The target is a bacterial DUF1871 domain-containing protein.

Target sequence: MANVEAVQAILRRWDPMDLAPGEFAPADEYDSYAPQIVSLVAQGCSVEQIFDHLQRLRSGMVCMRENPKHDKEIAGEIIATLRGDLGMDFNPSVSQ

Starting antibody Fv, with each chain numbered sequentially: VH: EVQLVESGGGLVQPKGSLKLSCAASGFNFSYSTLNWVRQAPGKGLEWVARIELEFFDYVTYYADSVKDRFTISRDDSQSMLYLQMNNLKTEDTAMYYCVRNSGVYWGQGTSVTVSS VL: DIQMTQSPASLSASVGETVTITCRASGNVGRFLAWFQQKQGKSPQLLVYNLYKLEDGVPSRFSGSGSGTQYSLKINSLQPEDFGSYYCQHLSRLTMTFGGGTKLEIK

Modelled complex:
Amino acid sequence: MANVEAVQAILRRWDPMDLAPGEFAPADEYDSYAPQIVSLVAQGCSVEQIFDHLQRLRSGMVCMRENPKHDKEIAGEIIATLRGDLGMDFNPSVSQ
Amino acid sequence: EVQLVESGGGLVQPKGSLKLSCAASGFNFSYSTLNWVRQAPGKGLEWVARIELEFFDYVTYYADSVKDRFTISRDDSQSMLYLQMNNLKTEDTAMYYCVRNSGVYWGQGTSVTVSS
Amino acid sequence: DIQMTQSPASLSASVGETVTITCRASGNVGRFLAWFQQKQGKSPQLLVYNLYKLEDGVPSRFSGSGSGTQYSLKINSLQPEDFGSYYCQHLSRLTMTFGGGTKLEIK
């Protein structure tokens, strides 16, 4: 299943440490976080639970600032990518 | 609106002990990494200790100069950060700052003087 | 363990001048470098983070730059409120390290 690869691409755009993966850091800098996130979504986690997970990951990284708006947007994109491909939206708080 | 208020400083003799507190408000304390940074009179800034959030098992880190003498801890339910300082030395004399994350927010500091 | 060597230790300059403060790291710090200003009797305040990003409210006359092991804070057209002490900071996963500081005084 390409779900892990889809989330990896999203996490590279998330880029919480502002490293521009592939330019100032290896392209796979955040890729190892993807399998757990796919599993959380498969267990039925809401966008708010994925948002909370991303906030906690950010807090453990070498980051100077919080960015909850960006984290929420990325969480919504992850949920939409993994769940929304059949035209149903079970999570109306998924980001616009 | 972010506030960090340090307290517990004072005059103490060498080999003595002191516990500093930092009361925090205006942000999600339980999602923040917290630090103590100190500044000796007329000197530069020196990082002292860091404590991670519960998500990372409250892992702690210390500068070599204070390791085994100082203990950083936190109480997320009361939004409090602490620094227990034991076996104090004159070189521990400094202003001690509570610092959220990596320096975006600083308290005003509490003064510690270690003198006979 | 990255060590930060900051220079000069003190600097005198006139209002309107442009000054540069340098921080040398013992290894490559990438973008994990910040600059702080501390006025006498006050807590440090963040000026620049992630190497070149200005904190909100910081005037555009401040700029950060560098690569590898050499990093600089440049202050164009000094104003009276710019006098004080400046510190670079490196942040790693385990620790943070400050440079020794630069005291910027009015000439």

All structures and effects on binding here are computed estimates, and none has been tested experimentally.

The first variant pairs H:Y31F with H:V104D (H: and L: mark the binder's heavy and light chains; target residues have no prefix). The predicted consequence is preserved binding. Without the hydroxyl, H:F31 gives up the hydrogen bond to D52, but it still packs against D52 and Q55 and adds R56. H:D104 only grazes M64 and R65, where the valine packed. The starting design remains the baseline.

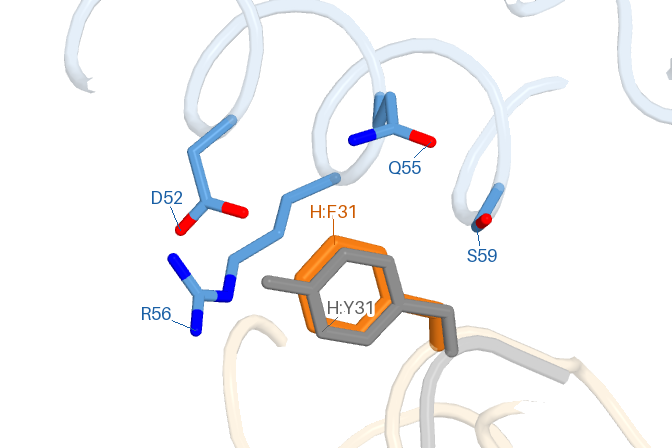
H:Y31F beside D52, Q55, R56 and S59, with the old side chain gray, the new one orange and target residues blue. Only one of the repeated predictions is pictured each time, with dashes for its possible hydrogen bonds; only those that persist from model to model count as bonds in the text.

Carrying H:F55L and L:L91A, the antibody is probably a stronger binder than the baseline. Leucine keeps the phenylalanine's contacts with H53, R56 and L57, so this helical surface seems not to need a ring. L:A91 largely withdraws from V62. Elsewhere, hydrogen bonds appear from H:T33 to S59, H:Y105 to R65 and L:Y52 to D18, while H:F56 leaves R56. The smaller side chains may let the Fv settle differently, and both edits are carried forward.

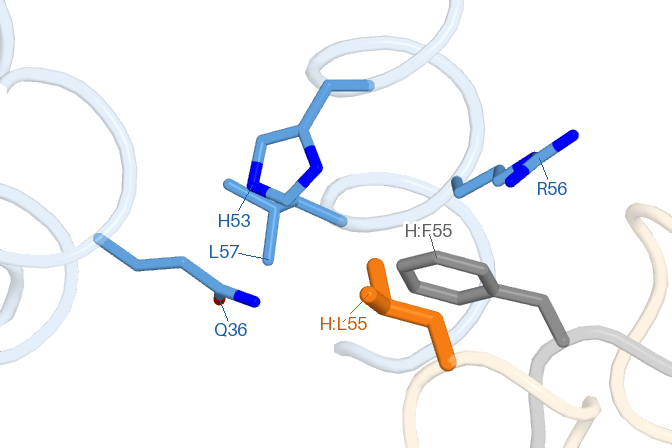
H:F55L with Q36, H53, R56 and L57.

If L:R93Y is engineered in, the target is expected to find the binder a looser partner. Tyrosine keeps the arginine's packing on V62 and adds M61, and H:Y31 gains a hydrogen bond to R56. The contacts don't explain the loss, and the arginine stays.

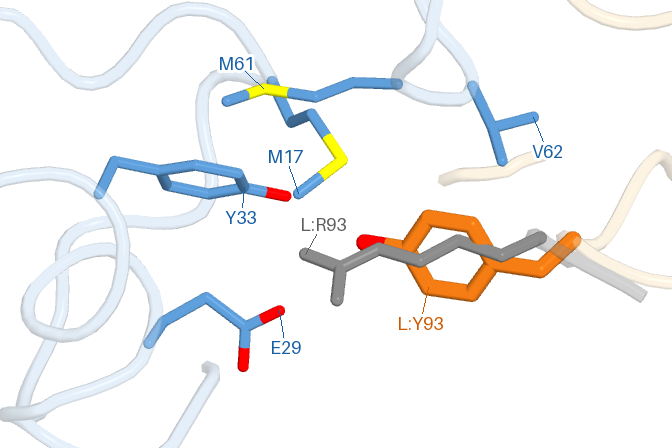
L:R93Y with M17, E29, Y33, M61 and V62.

With H:R50L, L:Y52H and L:E55T, binding would probably be severely compromised. No reliable pose emerges, so we can only read the old contacts. H:R50 just brushes G60 and M61, but L:Y52 hydrogen-bonds to D18 and L:E55 forms a salt bridge with R65. Threonine cannot supply that charge, which may be part of the cost.

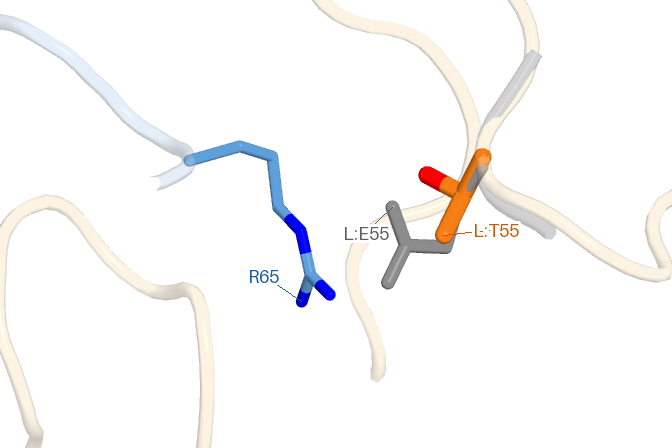
L:E55T near R65, with the variant laid onto the baseline pose.

The H:R50L, L:R31F, L:R93L variant is predicted to engage the target far less strongly than the baseline, again without a trustworthy pose. Each edit trades an arginine for a hydrophobe. Phenylalanine could plausibly pack on F24 as L:R31 does, but cannot reproduce its salt bridge and backbone hydrogen bond with D18. H:R50L is shared with the previous variant, which makes it a suspect, though it is never tested alone.

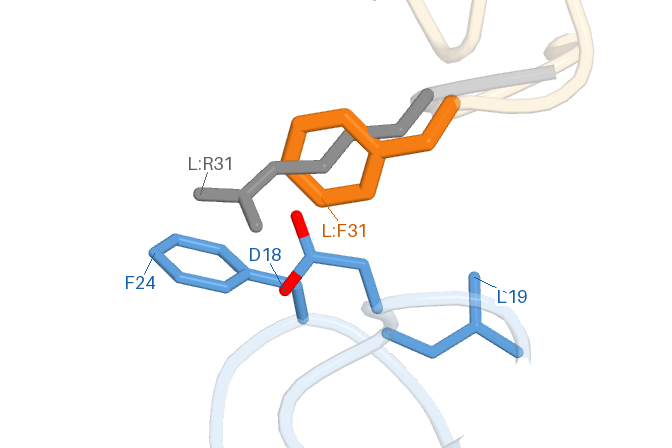
L:R31F with D18, L19 and F24.

For H:L55D, H:R100F and L:F32W, the computed consequence is greatly weakened binding, with the docking left uncertain. Aspartate puts a charge where leucine packs against L57 and its neighbors, and phenylalanine removes the H:R100 salt bridge to E66. Tryptophan may also be too large for the spot L:F32 fills against M17, L19 and V62.

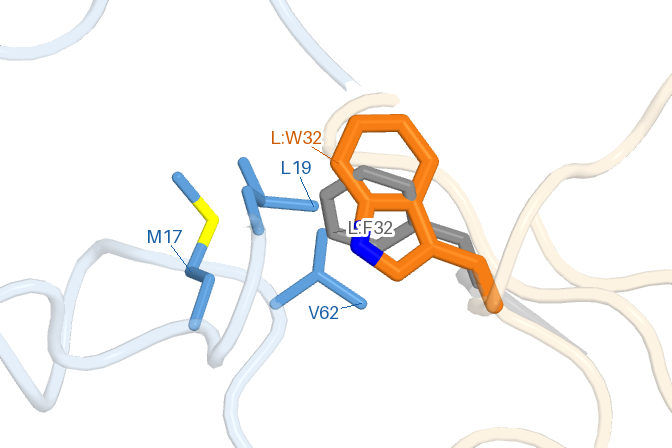
L:F32W with M17, L19 and V62.

With H:L53F, H:R100G and H:Y105V, the antibody is probably a much weaker binder, and the model cannot place it convincingly. The E66 salt bridge is removed again, along with the group on H:Y105 that hydrogen-bonds to R65, while a ring replaces the leucine lying on R56. Losing polar partners for both R65 and E66 is a plausible cause.

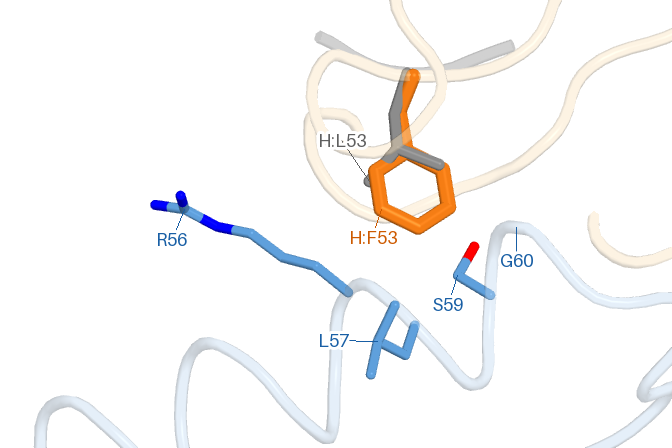
H:L53F with R56, L57, S59 and G60, the variant laid onto the baseline pose.

Put in H:Y31H, H:N101T and H:V104W, and the target is predicted to find a far looser partner, with no dependable pose. The shorter replacements may miss the hydrogen bonds from H:Y31 to D52 and H:N101 to S59, and tryptophan needs much more room than valine against M64 and R65. These effects can't be separated.

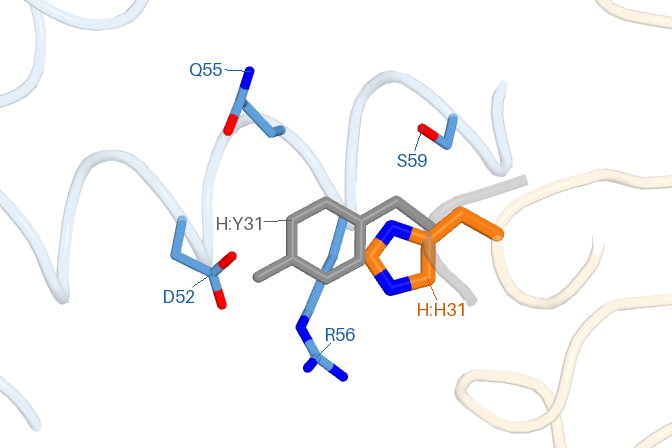
H:Y31H with D52, Q55, R56 and S59.

If L:G30R were made, binding would probably be improved. Glycine has no consistent contact, and arginine only skims F24 and A25, so direct packing explains little. Positive charge may suit this edge of the site, near the acidic D18 and E29. The edit joins the baseline.

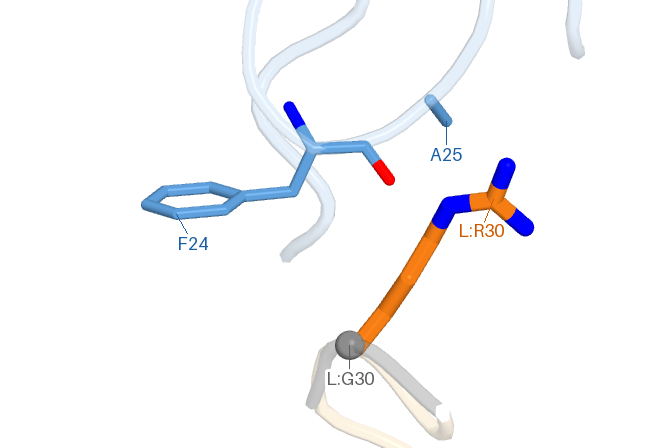
L:G30R with F24 and A25.

The H:Y31G, H:T33V, L:A91L variant binds much less strongly in the prediction, and its pose is unresolved. Glycine removes the side chain that lies against D52 and R56. Valine has threonine's shape but lacks the hydroxyl for bonding to the S59 backbone. L:A91L restores the starting leucine near V62, though its own effect is hidden in this company.

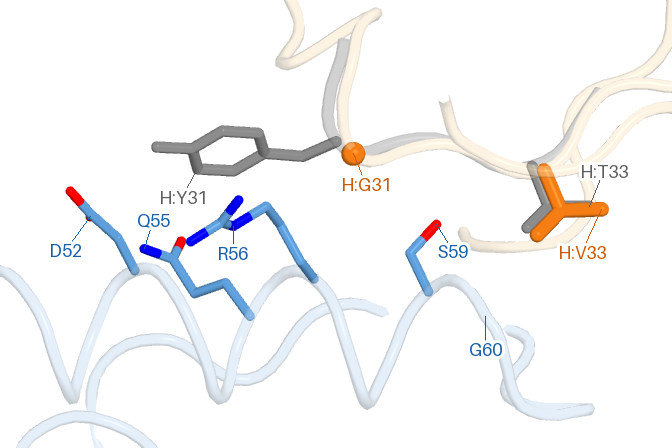
H:Y31G and H:T33V with D52, Q55, R56, S59 and G60, the variant laid onto the baseline pose.

The expected consequence of H:Y31R with H:F56I is weakened binding. The pose shifts: H:R31 lies against F51, E66 and P68 instead of pairing with D52, and H:I56 packs on S59 where the phenylalanine covered L57 and G60. H:T33 loses its hydrogen bonds to S59, H:L53 leaves R56, and H:R100 comes close to the like-charged R65. New contacts from H:S32 to E66 and H:L55 to Q55 apparently don't compensate.

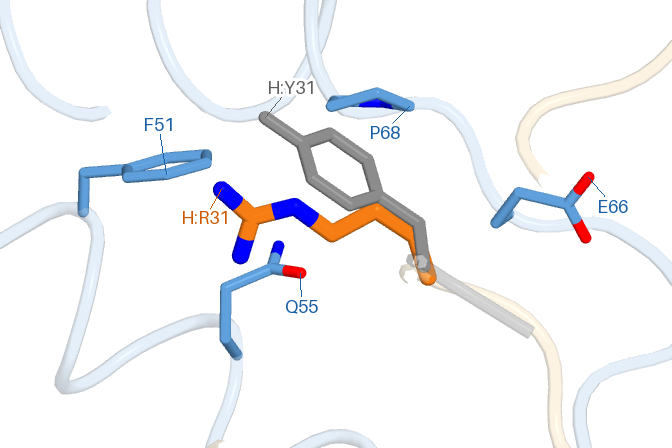
H:Y31R with F51, Q55, E66 and P68, the old binder laid onto the new pose.

Carrying H:S32T and H:L53D, the Fv is probably far weaker than the baseline. Threonine, like serine, hardly reaches S59. H:D53 trades packing on R56 for a hydrogen bond to S59, while the H:T33 backbone and H:N101 lose their bonds to that same serine and H:L55 leaves H53. The aspartate may be disrupting an existing network around S59.

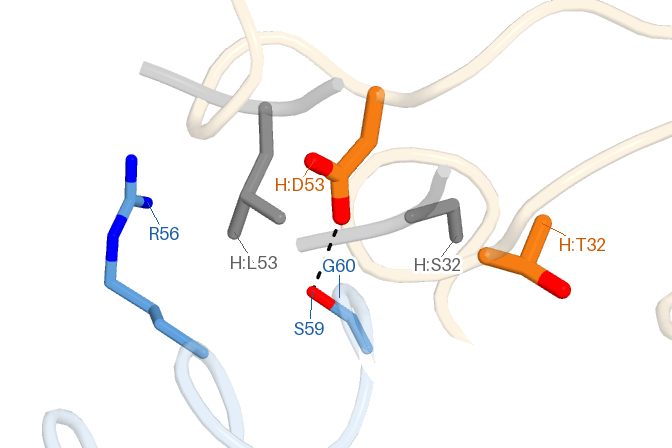
H:L53D and H:S32T with R56, S59 and G60.

Given H:Y31S, H:L55M and H:G103I, the binder is expected to be a much looser partner for the target, and no credible pose is found. Serine gives up most of the tyrosine's surface against D52 and R56. Methionine is a mild substitute on H53, R56 and L57, but isoleucine at a glycine that just touches M64 could crowd or reshape CDR-H3.

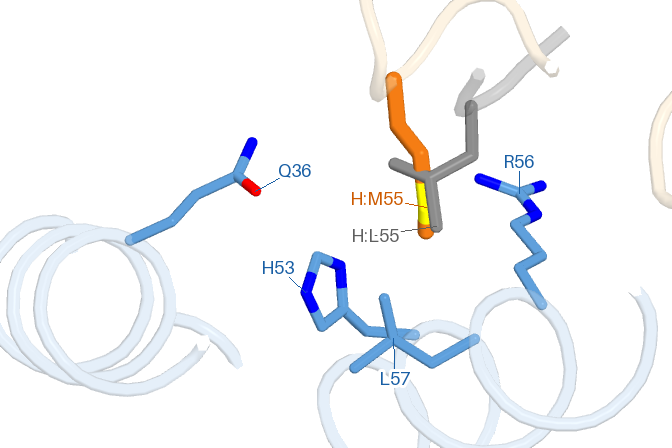
H:L55M with Q36, H53, R56 and L57.

With H:S32Y and H:V104D, binding would probably be improved. Tyrosine reaches E66 with a hydrogen bond, where serine only brushed S59. H:D104 keeps the valine's packing on M64 and R65 and adds a salt bridge to R65, which L:E55 now also packs against. This apparently outweighs losing the H:Y105 bond to R65 and the H:Y31 backbone bond to S59, and having H:R100 near R65. The same aspartate made no salt bridge in the first variant, so its value seems to depend on context. Both edits are kept.

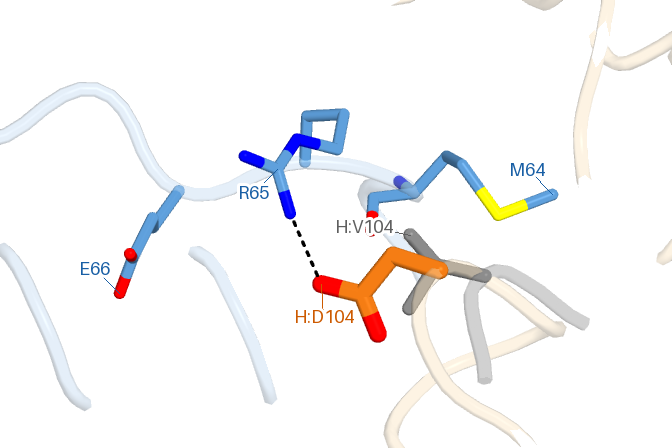
H:V104D with M64, R65 and E66.

The H:E52N, H:L53N, L:R31K variant is predicted to engage the target more strongly than the baseline. H:E52 had no steady partner, whereas H:N52 packs on G60 and hydrogen-bonds to its backbone. H:N53 exchanges packing on R56 for a bond to that residue's backbone. A neutral amide can donate to a backbone carbonyl, which the earlier aspartate could not. L:R31 by now only packs on L19 and F24; lysine does that too and recovers the salt bridge and backbone bond with D18. The three edits share the credit and enter the baseline.

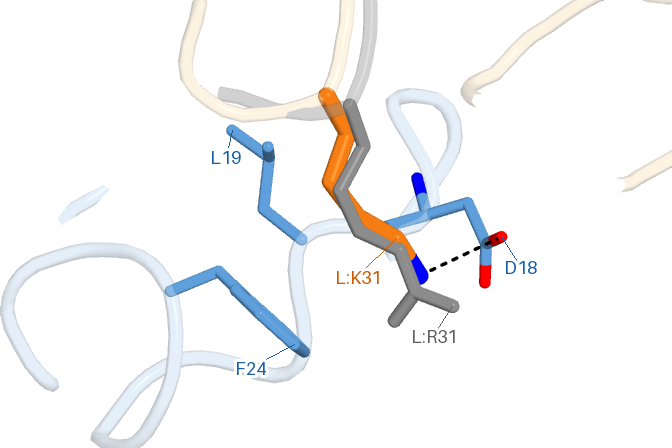
L:R31K with D18, L19 and F24.

For H:Y31L with H:T33S, the modeled consequence is essentially unchanged binding. Leucine loses D52 but still packs on Q55 and R56, serine retains the threonine's hydrogen bonds to S59, and H:S30 picks up bonds to R56. As with H:Y31F, the bond to D52 looks dispensable when packing remains. The baseline stands.

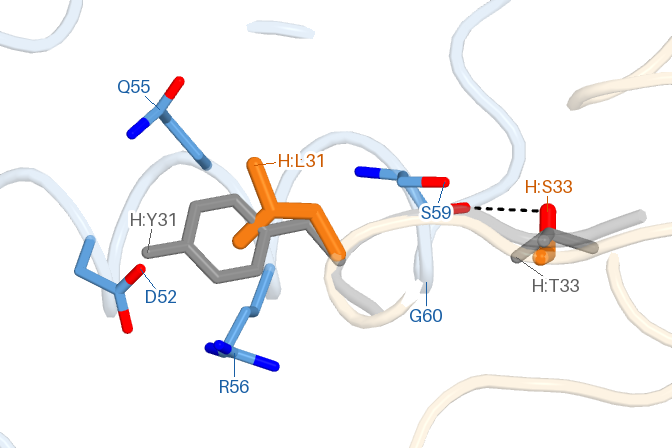
H:Y31L and H:T33S with D52, Q55, R56, S59 and G60.

The best design therefore carries H:S32Y, H:E52N, H:L53N, H:F55L, H:V104D, L:G30R, L:R31K and L:L91A. It is predicted to bind far better than the start, with a confidently modeled interface.

Final sequence: VH: EVQLVESGGGLVQPKGSLKLSCAASGFNFSYYTLNWVRQAPGKGLEWVARINNELFDYVTYYADSVKDRFTISRDDSQSMLYLQMNNLKTEDTAMYYCVRNSGDYWGQGTSVTVSS VL: DIQMTQSPASLSASVGETVTITCRASGNVRKFLAWFQQKQGKSPQLLVYNLYKLEDGVPSRFSGSGSGTQYSLKINSLQPEDFGSYYCQHASRLTMTFGGGTKLEIK

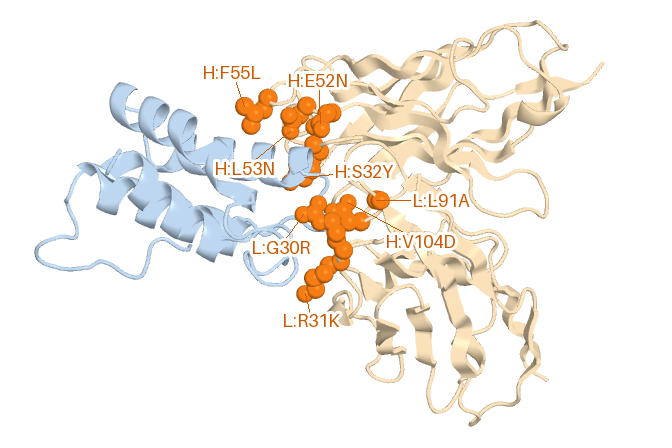
The whole final complex, with the target pale blue, the binder pale orange and side chains that differ from the start as orange spheres.

Along the target's helical stretch from D52 to G60, the predictions favor hydrophobic packing interleaved with neutral hydrogen bonds. That means tyrosine, phenylalanine or leucine at H:31, leucine at H:55 and phenylalanine at H:56, with a small hydroxyl at H:33 and asparagines at H:52, H:53 and H:101 bonding to R56, S59 and G60. On the following loop they favor complementary charge: H:D104 and L:E55 for R65, and H:R100, helped by H:Y32, for E66, while L:Y49 and CDR-H3 cover M64.

On the light-chain side, they favor basic residues, with L:K31 and L:K53 meeting D18 and L:R30 reaching E29 in the final model. L:F32 covers M17 and L19, and near V62 alanine suffices at L:91 while arginine beats tyrosine at L:93.

The predictions argue against aspartate at H:53 or H:55, small or positively charged residues at H:31, large hydrophobes at H:103 or H:104, and replacing H:R50 or the partners of D18, R65 and E66 with uncharged side chains. Those warnings come from combined edits, so each is provisional.